# Nanobody variants against a bacterial Imm33 domain protein

The target was a bacterial immunity protein containing an Imm33 domain. The site combined largely hydrophobic strands with neighbouring helices and an acidic loop, and the binder was a 122-residue nanobody.

Target sequence: MNKKEPIEFIEKAGACIVSKNIINETGKLKWILREQSIDAVDNGWRFFSEIDDDDYINNPDNLVVCDFNTVANIEPAILGIYELPIGSDLQLVSENGKIRFVDNLTGKEV

Starting nanobody: EVKLVESGGGLVQPGGSLRLSCAASGFTFEYDAMAWYRQTPGKQRDLVADILAADVTFYGDSVKGRFTISRDNTKNTVYLQMNSLKPEDTAVYYCTALVVRADPAPWLEKSWGQGTQVTVSS

Folding the sequences together gives this model.
């Protein structure tokens, strides 16, 4: 199978934790967190799909360490949240083909 | 338990080459991140190169074009090919892994090898 060459949207964007369901496109991106990290390579972003339950995400074998650009090639909308601070807790909402992110703490669009 | 064992360090003349190896066990090698860091006495450990899922690689500016990180998932081994070595490359080189942990939430645990000395001197 011929794969498209992935785009590097952000130079040195950092590594993140991603659900295998997102990488394999079995589930769509839904839940987004940015957490404190002790390593400079890890940018703190965590991405989970709409079909991931707690048991799924609590099993490390279901998660992948990949470049932020890898996730952005699947869902480019995350480029718009890249600079949001540690502690961000978001959900992706799609209405009429328009994607927006809602802050889970405030209920407001970001 | 994560185990990282480096080998391949040694003394080499400027302009020479070395290949470092890091044997890894205790985690799902192909889905976690691997990296090489180096440290000279009195300085902080510096990122030399890393390799992420799907063999996405990054290099420190001082080694770009001279060093190549790679891995063999069948042997659970990560490599650092070092060409055109300079005295400034003299350091202890550490293999590292960023391993996904869960509970209470997903996080990355960094594990370090014991290090291997590389000395570049005439």
């Amino acid at each position: 199978m011929n794969k498209k060459e992935p785009i590097e949207f952000i130079e040195k964007a950092g590594a993140c934790i991603v659900s295998k369901n997102i990488i394999n496109e079995t589930g769509k991106l839904k839940w987004i967190l940015r957490e404190q990290s002790i390593d400079a390579v890890d940018n703190g972003w965590r991405f989970f799909s709409e079909i991931d339950d707690d048991d799924y995400i609590n099993n490390p074998d279901n998660l992948v360490v990949c470049d932020f650009n890898t996730v952005a090639n699947i869902e480019p909308a995350i480029l718009g949240i890249y600079e949001l601070p540690i502690g961000s807790d978001l959900q992706l909402v799609s209405e009429n083909g328009k994607i927006r992110f809602v802050d889970n703490l405030t209920g407001k669009e970001v | 338990e994560v185990k990282l064992v480096e080998s391949g360090g040694g003394l080499v003349q400027p302009g020479g080459s070395l290949r470092l190896s890091c044997a890894a066990s205790g985690f799902t090698f192909e889905y976690d991140a691997m990296a090489w860091y180096r440290q000279t006495p009195g300085k902080q450990r510096d990122l030399v190169a890393d390799i992420l899922a799907a063999d996405v690689t990054f290099y420190g500016d001082s080694v770009k074009g001279r060093f190549t990180i790679s891995r063999d998932n069948t042997k659970n081994t990560v490599y650092l090919q070092m060409n055109s070595l300079k005295p400034e490359d003299t350091a202890v080189y550490y293999c590292t892994a960023l391993v996904v942990r869960a509970d209470p939430a997903p996080w990355l645990e960094k594990s370090w090898g014991q290090g291997t000395q590389v000395t570049v001197s005439s």

All structures and binding effects here were a prediction model's presumably reasonable estimates, and none was measured. Each variant was compared with its parent, the best design up to that point. Numbering is sequential along each chain, with no antibody scheme applied.

## CDR1 and CDR2 along the target's strand

With Y31F in place, predicted binding was about the same as for the parent. Both rings rested against target K20 and V64, and both backbones hydrogen-bonded to target V65. The hydroxyl seemed to add little in this setting, and Y31 stayed.

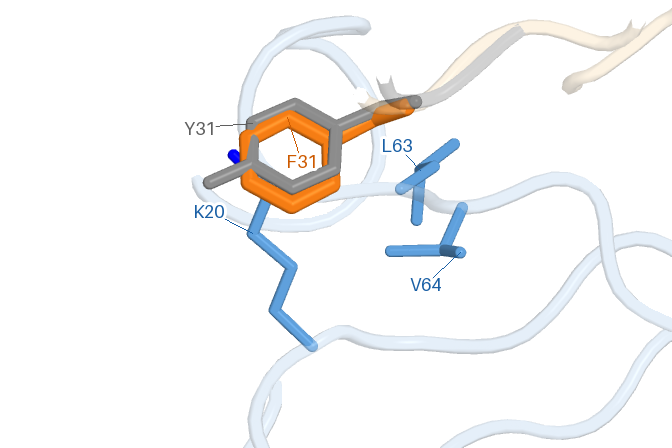
Y31F beside target K20, L63 and V64, with the old side chain gray, the new one orange and target residues blue. Each close-up shows one of several predicted models, with close polar atoms joined by dashes; the text counts only contacts that most of the models share.

A54D, F58Y and A105P together were flagged by the prediction as far tighter than the parent. Binder A54 had made no lasting contact, whereas D54 lay against target C66 and hydrogen-bonded to T70 and the D67 backbone. Binder F58 had simply leaned on target D67, but Y58 hydrogen-bonded to it and to the G14 backbone while contacting K12, G14 and V41. In CDR3, P105 settled against target E35, which alanine had only grazed.

Binder Y31 also gained a hydrogen bond to target K20. The new polar pairings in CDR2 offered a plausible explanation, although no mutation could take sole credit. All three were carried forward.

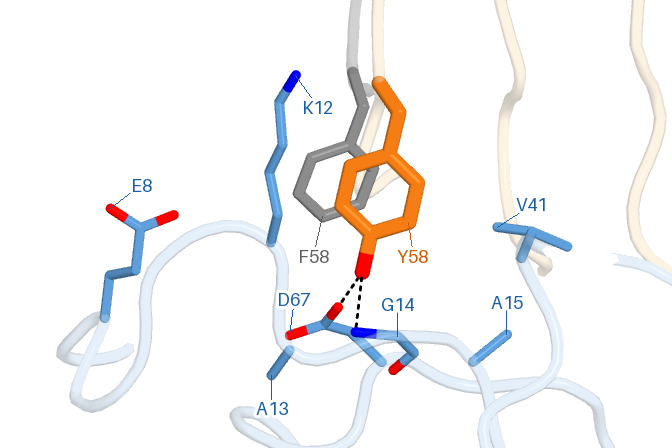
F58Y among target K12, G14, A15, V41 and D67.

## CDR3 and the hydrophobic patch

Versus the parent, the P106G variant was predicted to be the stronger binder. Glycine gave up proline's contacts with target I17, F48 and L63 but kept the backbone hydrogen bond to R46. Meanwhile, binder P105 moved from target E35 to I57 and N58. Losing hydrophobic contact usually costs something, so the more flexible backbone may have let the loop sit better. This variant became the parent.

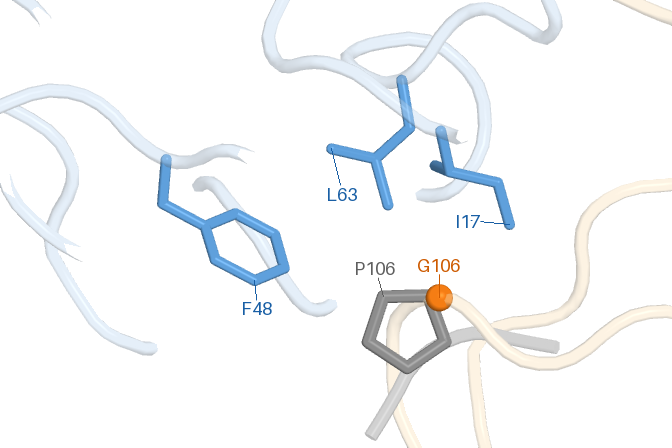
P106G beside target I17, F48 and L63.

W107L yielded a binder expected to grip the target about as firmly as the parent. Neither side chain touched the target consistently, which fitted the indifference to size. W107 was retained.

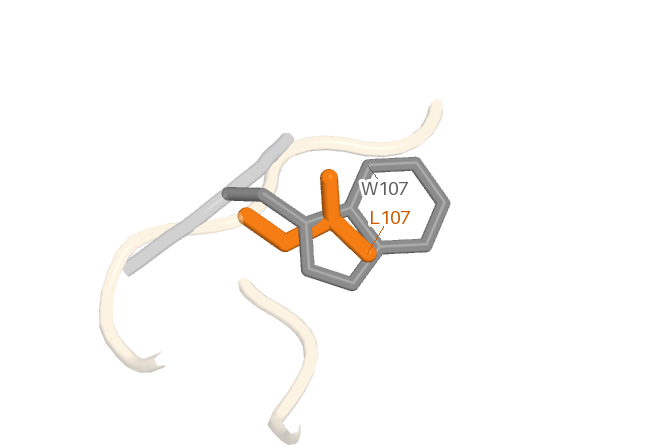
W107L, with no target residue near enough to draw.

With L98F, L108R and E109R in place, computed binding was far weaker than for the parent. Binder L108 had nestled against target I17 and D42, while arginine only brushed I38. The bulkier F98 kept target I38 but traded D39 for D42 and V65, and R109 formed a salt bridge with target D39. Disturbed hydrophobic packing may have outweighed that favourable charge pair, and the set was dropped.

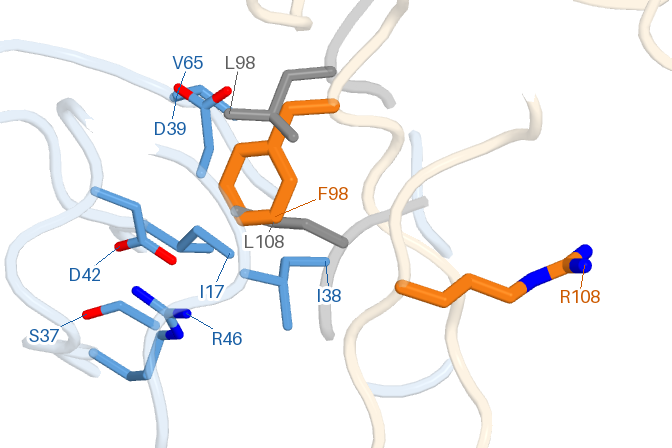
L98F and L108R near target I17, I38, D39, D42 and V65.

D54M, P105L and L108V together were predicted to bind more loosely than the parent. Methionine reached target I23 and T70 but lost aspartate's hydrogen bonds to T70 and the D67 backbone. Binder L105 left target I57 and N58, and V108 kept target I17 without D42. The missing hydrogen bonds were a reasonable suspect, though the effects could not be separated. None of these mutations was kept.

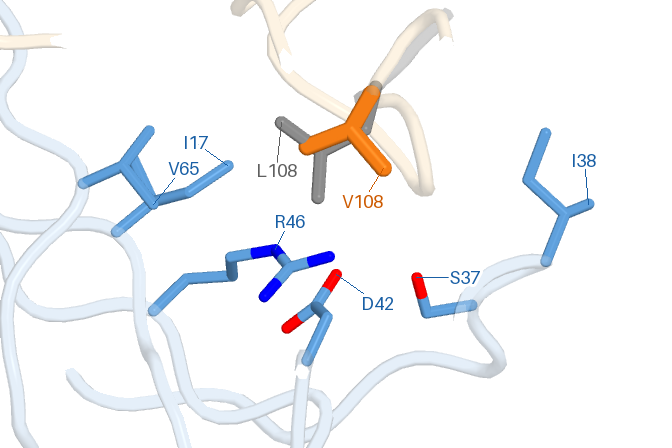
L108V near target I17, I38, D42 and V65.

Versus the parent, the P104S variant was modelled as an equally good binder. Neither residue held a stable target contact. Nearby, binder P105 let go of target I57 and N58 while binder W107 engaged target E35, F48 and I57, perhaps an even exchange. The parent stood.

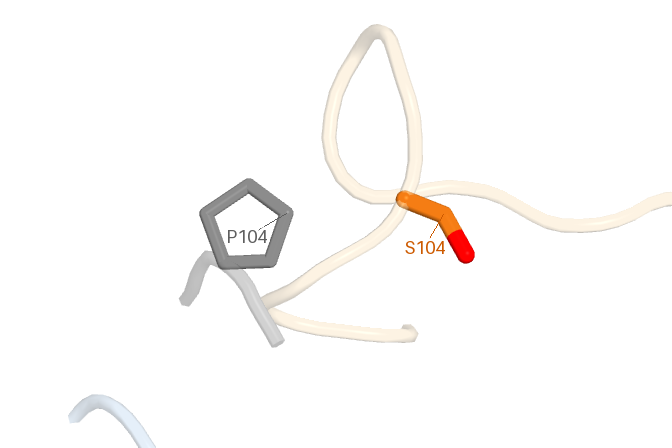
P104S, with the old binder overlaid on the new pose and no target residue within drawing range.

## Around the acidic loop and the rim

D50P yielded a binder predicted to grip less firmly than the parent. It removed a close approach between binder D50 and the similarly charged target D39 and preserved contact with V41. However, binder Y58 lost its hydrogen bond to target G14 and its packing against G14 and V41. Proline, which restricts the backbone and lacks an amide hydrogen, may have distorted the strand supporting CDR2. D50 stayed.

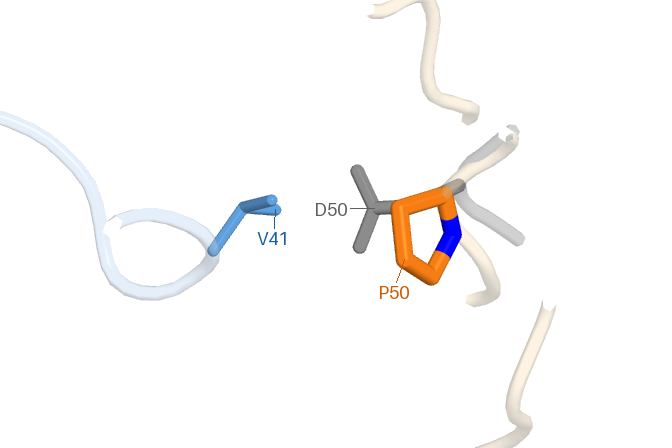
D50P next to target V41.

With T28K in place, expected binding was about the same as for the parent. Threonine's hydrogen bond to target D61 gave way to simple contact, and no salt bridge appeared despite the opposite charges. The mutation was not adopted.

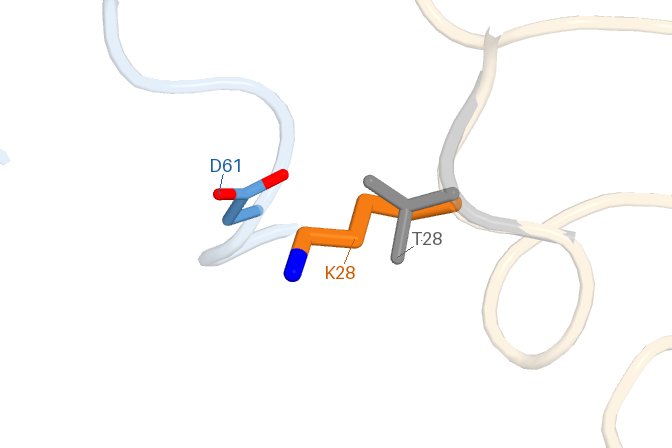
T28K next to target D61.

Y58F, R101N and P105D were flagged by the prediction as far looser than the parent. Without its hydroxyl, binder residue 58 lost the hydrogen bonds to target G14 and D67 and touched only K12. Residue 101 skimmed target P60 in either form, D105 found no steady partner, and binder G106 lost its bond to target R46. Both CDR2 and CDR3 could have contributed, and the set was discarded.

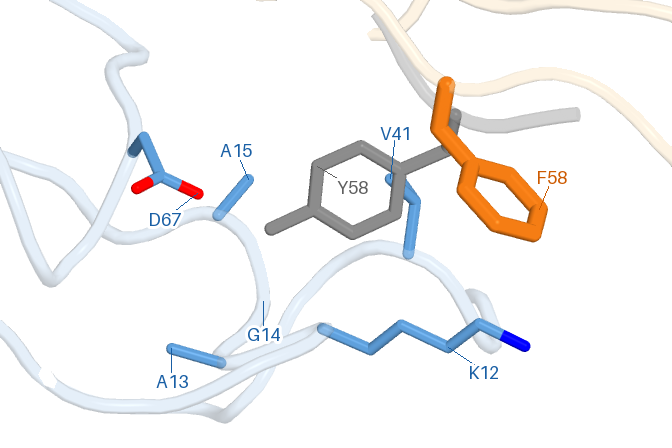
Y58F among target K12, G14, V41 and D67.

Versus the parent, the D32N variant was computed to be the stronger binder. Both residues hardly reached target V65, and the only new contact was between binder V100 and target I17, so the contacts explained little. Removing a negative charge near an acidic site may have helped. D32N was carried forward.

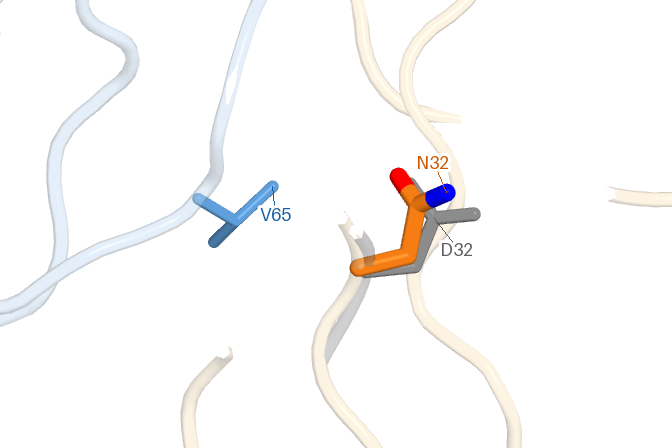
D32N near target V65.

K110R yielded a binder expected to hold the target less firmly than the parent. The salt bridge with target D39 survived, but binder Y37 lost its hydrogen bond to that aspartate, and binder A102 left target N58. Arginine's broader head may have upset the local geometry despite carrying the same charge. K110 remained.

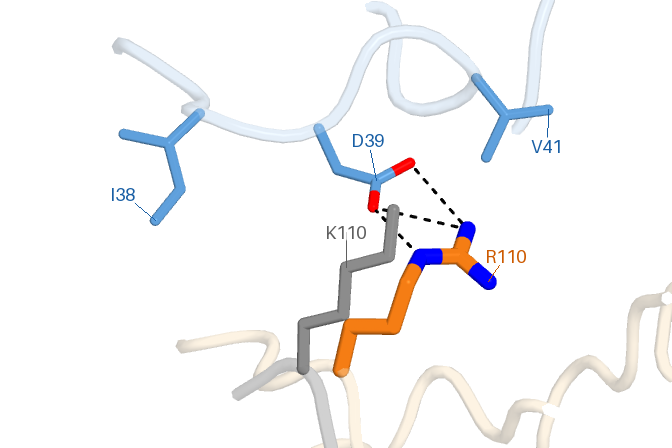
K110R beside target I38, D39 and V41.

With Y58N in place, predicted binding was weaker than for the parent. Asparagine scarcely reached target K12 and reproduced neither tyrosine's packing nor its hydrogen bonds to target G14 and D67. This single mutation suggested that polarity was insufficient without the ring's reach and surface. Y58 was kept.

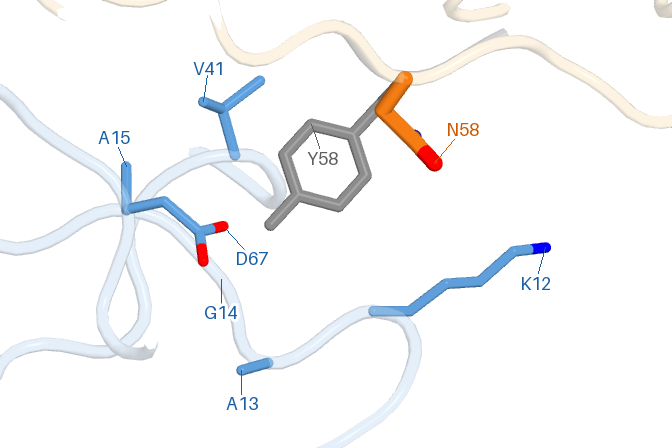
Y58N among target K12, G14, V41 and D67.

## The flanks and tip of CDR3

L108V alone came out as probably indistinguishable from the parent in predicted binding. Valine contacted target I38 in place of I17 and D42, so a smaller aliphatic residue seemed tolerable. That hinted that D54M or P105L had caused the earlier loss, albeit on a different parent. L108 stayed.

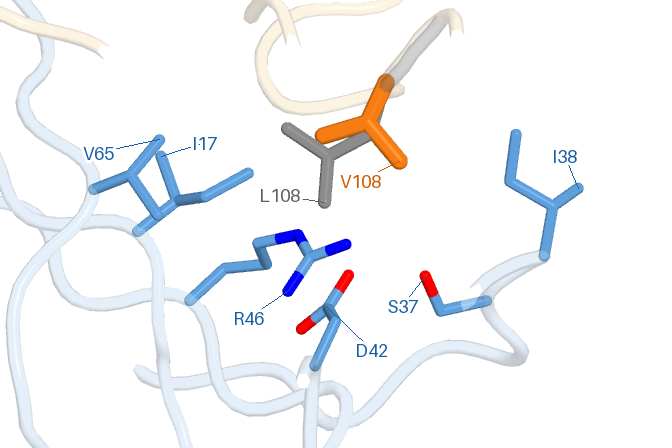
L108V beside target I17, I38 and D42.

Versus the parent, the variant with V100R, P105G and E109T was predicted to be much the weaker binder. Arginine kept valine's contacts with target I17, P60 and L63, but put a charge on that nonpolar surface. Binder G105 lost target I57 and N58, binder G106 lost its bond to target R46, and residue 109 remained marginal. A partly buried charge and an overly floppy loop were both plausible causes. The parent was unchanged.

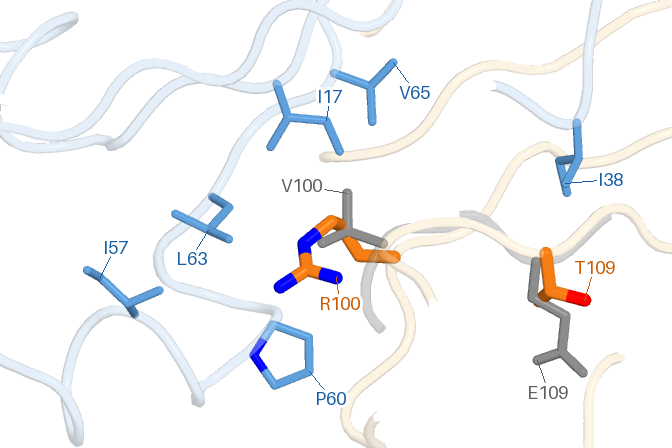
V100R and E109T near target I17, I38, P60 and L63.

P105T yielded a binder modelled to grip about as firmly as the parent. Threonine lost proline's contacts with target I57 and N58, and binder G106 lost its bond to target R46. In possible compensation, binder W107 met target I17 and made a backbone hydrogen bond to E35. Losing those tip contacts therefore seemed insufficient to explain the earlier large drops. P105 was retained.

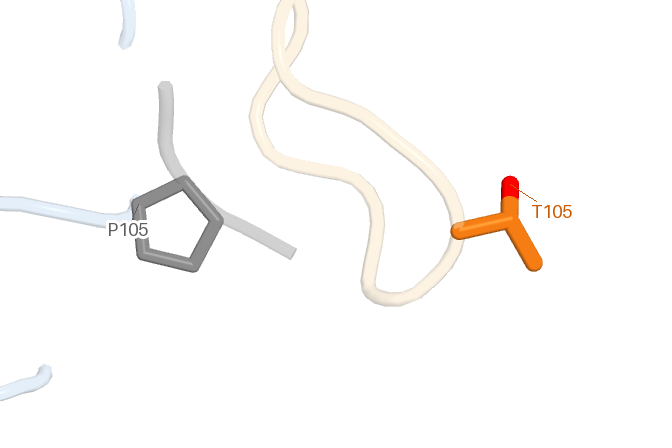
P105T, with the old binder superimposed on the new pose and no target residue close enough to show.

## The interface as a whole

The best design carried D32N, A54D, F58Y, A105P and P106G. It was predicted to bind far better than the start, with a confidently modelled interface.

Final nanobody: EVKLVESGGGLVQPGGSLRLSCAASGFTFEYNAMAWYRQTPGKQRDLVADILADDVTYYGDSVKGRFTISRDNTKNTVYLQMNSLKPEDTAVYYCTALVVRADPPGWLEKSWGQGTQVTVSS

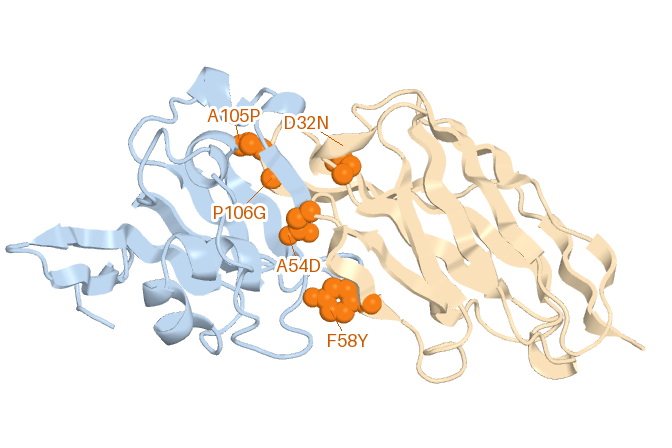
The final complex, with the target pale blue, the binder pale orange and side chains that differ from the start as orange spheres.

The predictions favoured a binder that paired its backbone with target V65 through positions 31 and 53, with hydrogen-bonding side chains around target D67. Tyrosine at binder position 58 had the clearest support, while the case for aspartate at 54 rested on combined mutations. They also favoured neutral asparagine at 32, glycine at 106 and lysine at 110 opposite target D39. Aliphatic residues at binder positions 98, 100 and 108 appeared to suit the surface running from target L63 and I17 to the acidic loop.

Binder positions 28, 31, 104, 105 and 107 tolerated the single substitutions tried. The predictions argued against proline at 50, a short polar residue at 58 and arginine at 110. Less certainly, because other mutations came along, they also disfavoured arginine at 100 or 108 beside the hydrophobic patch.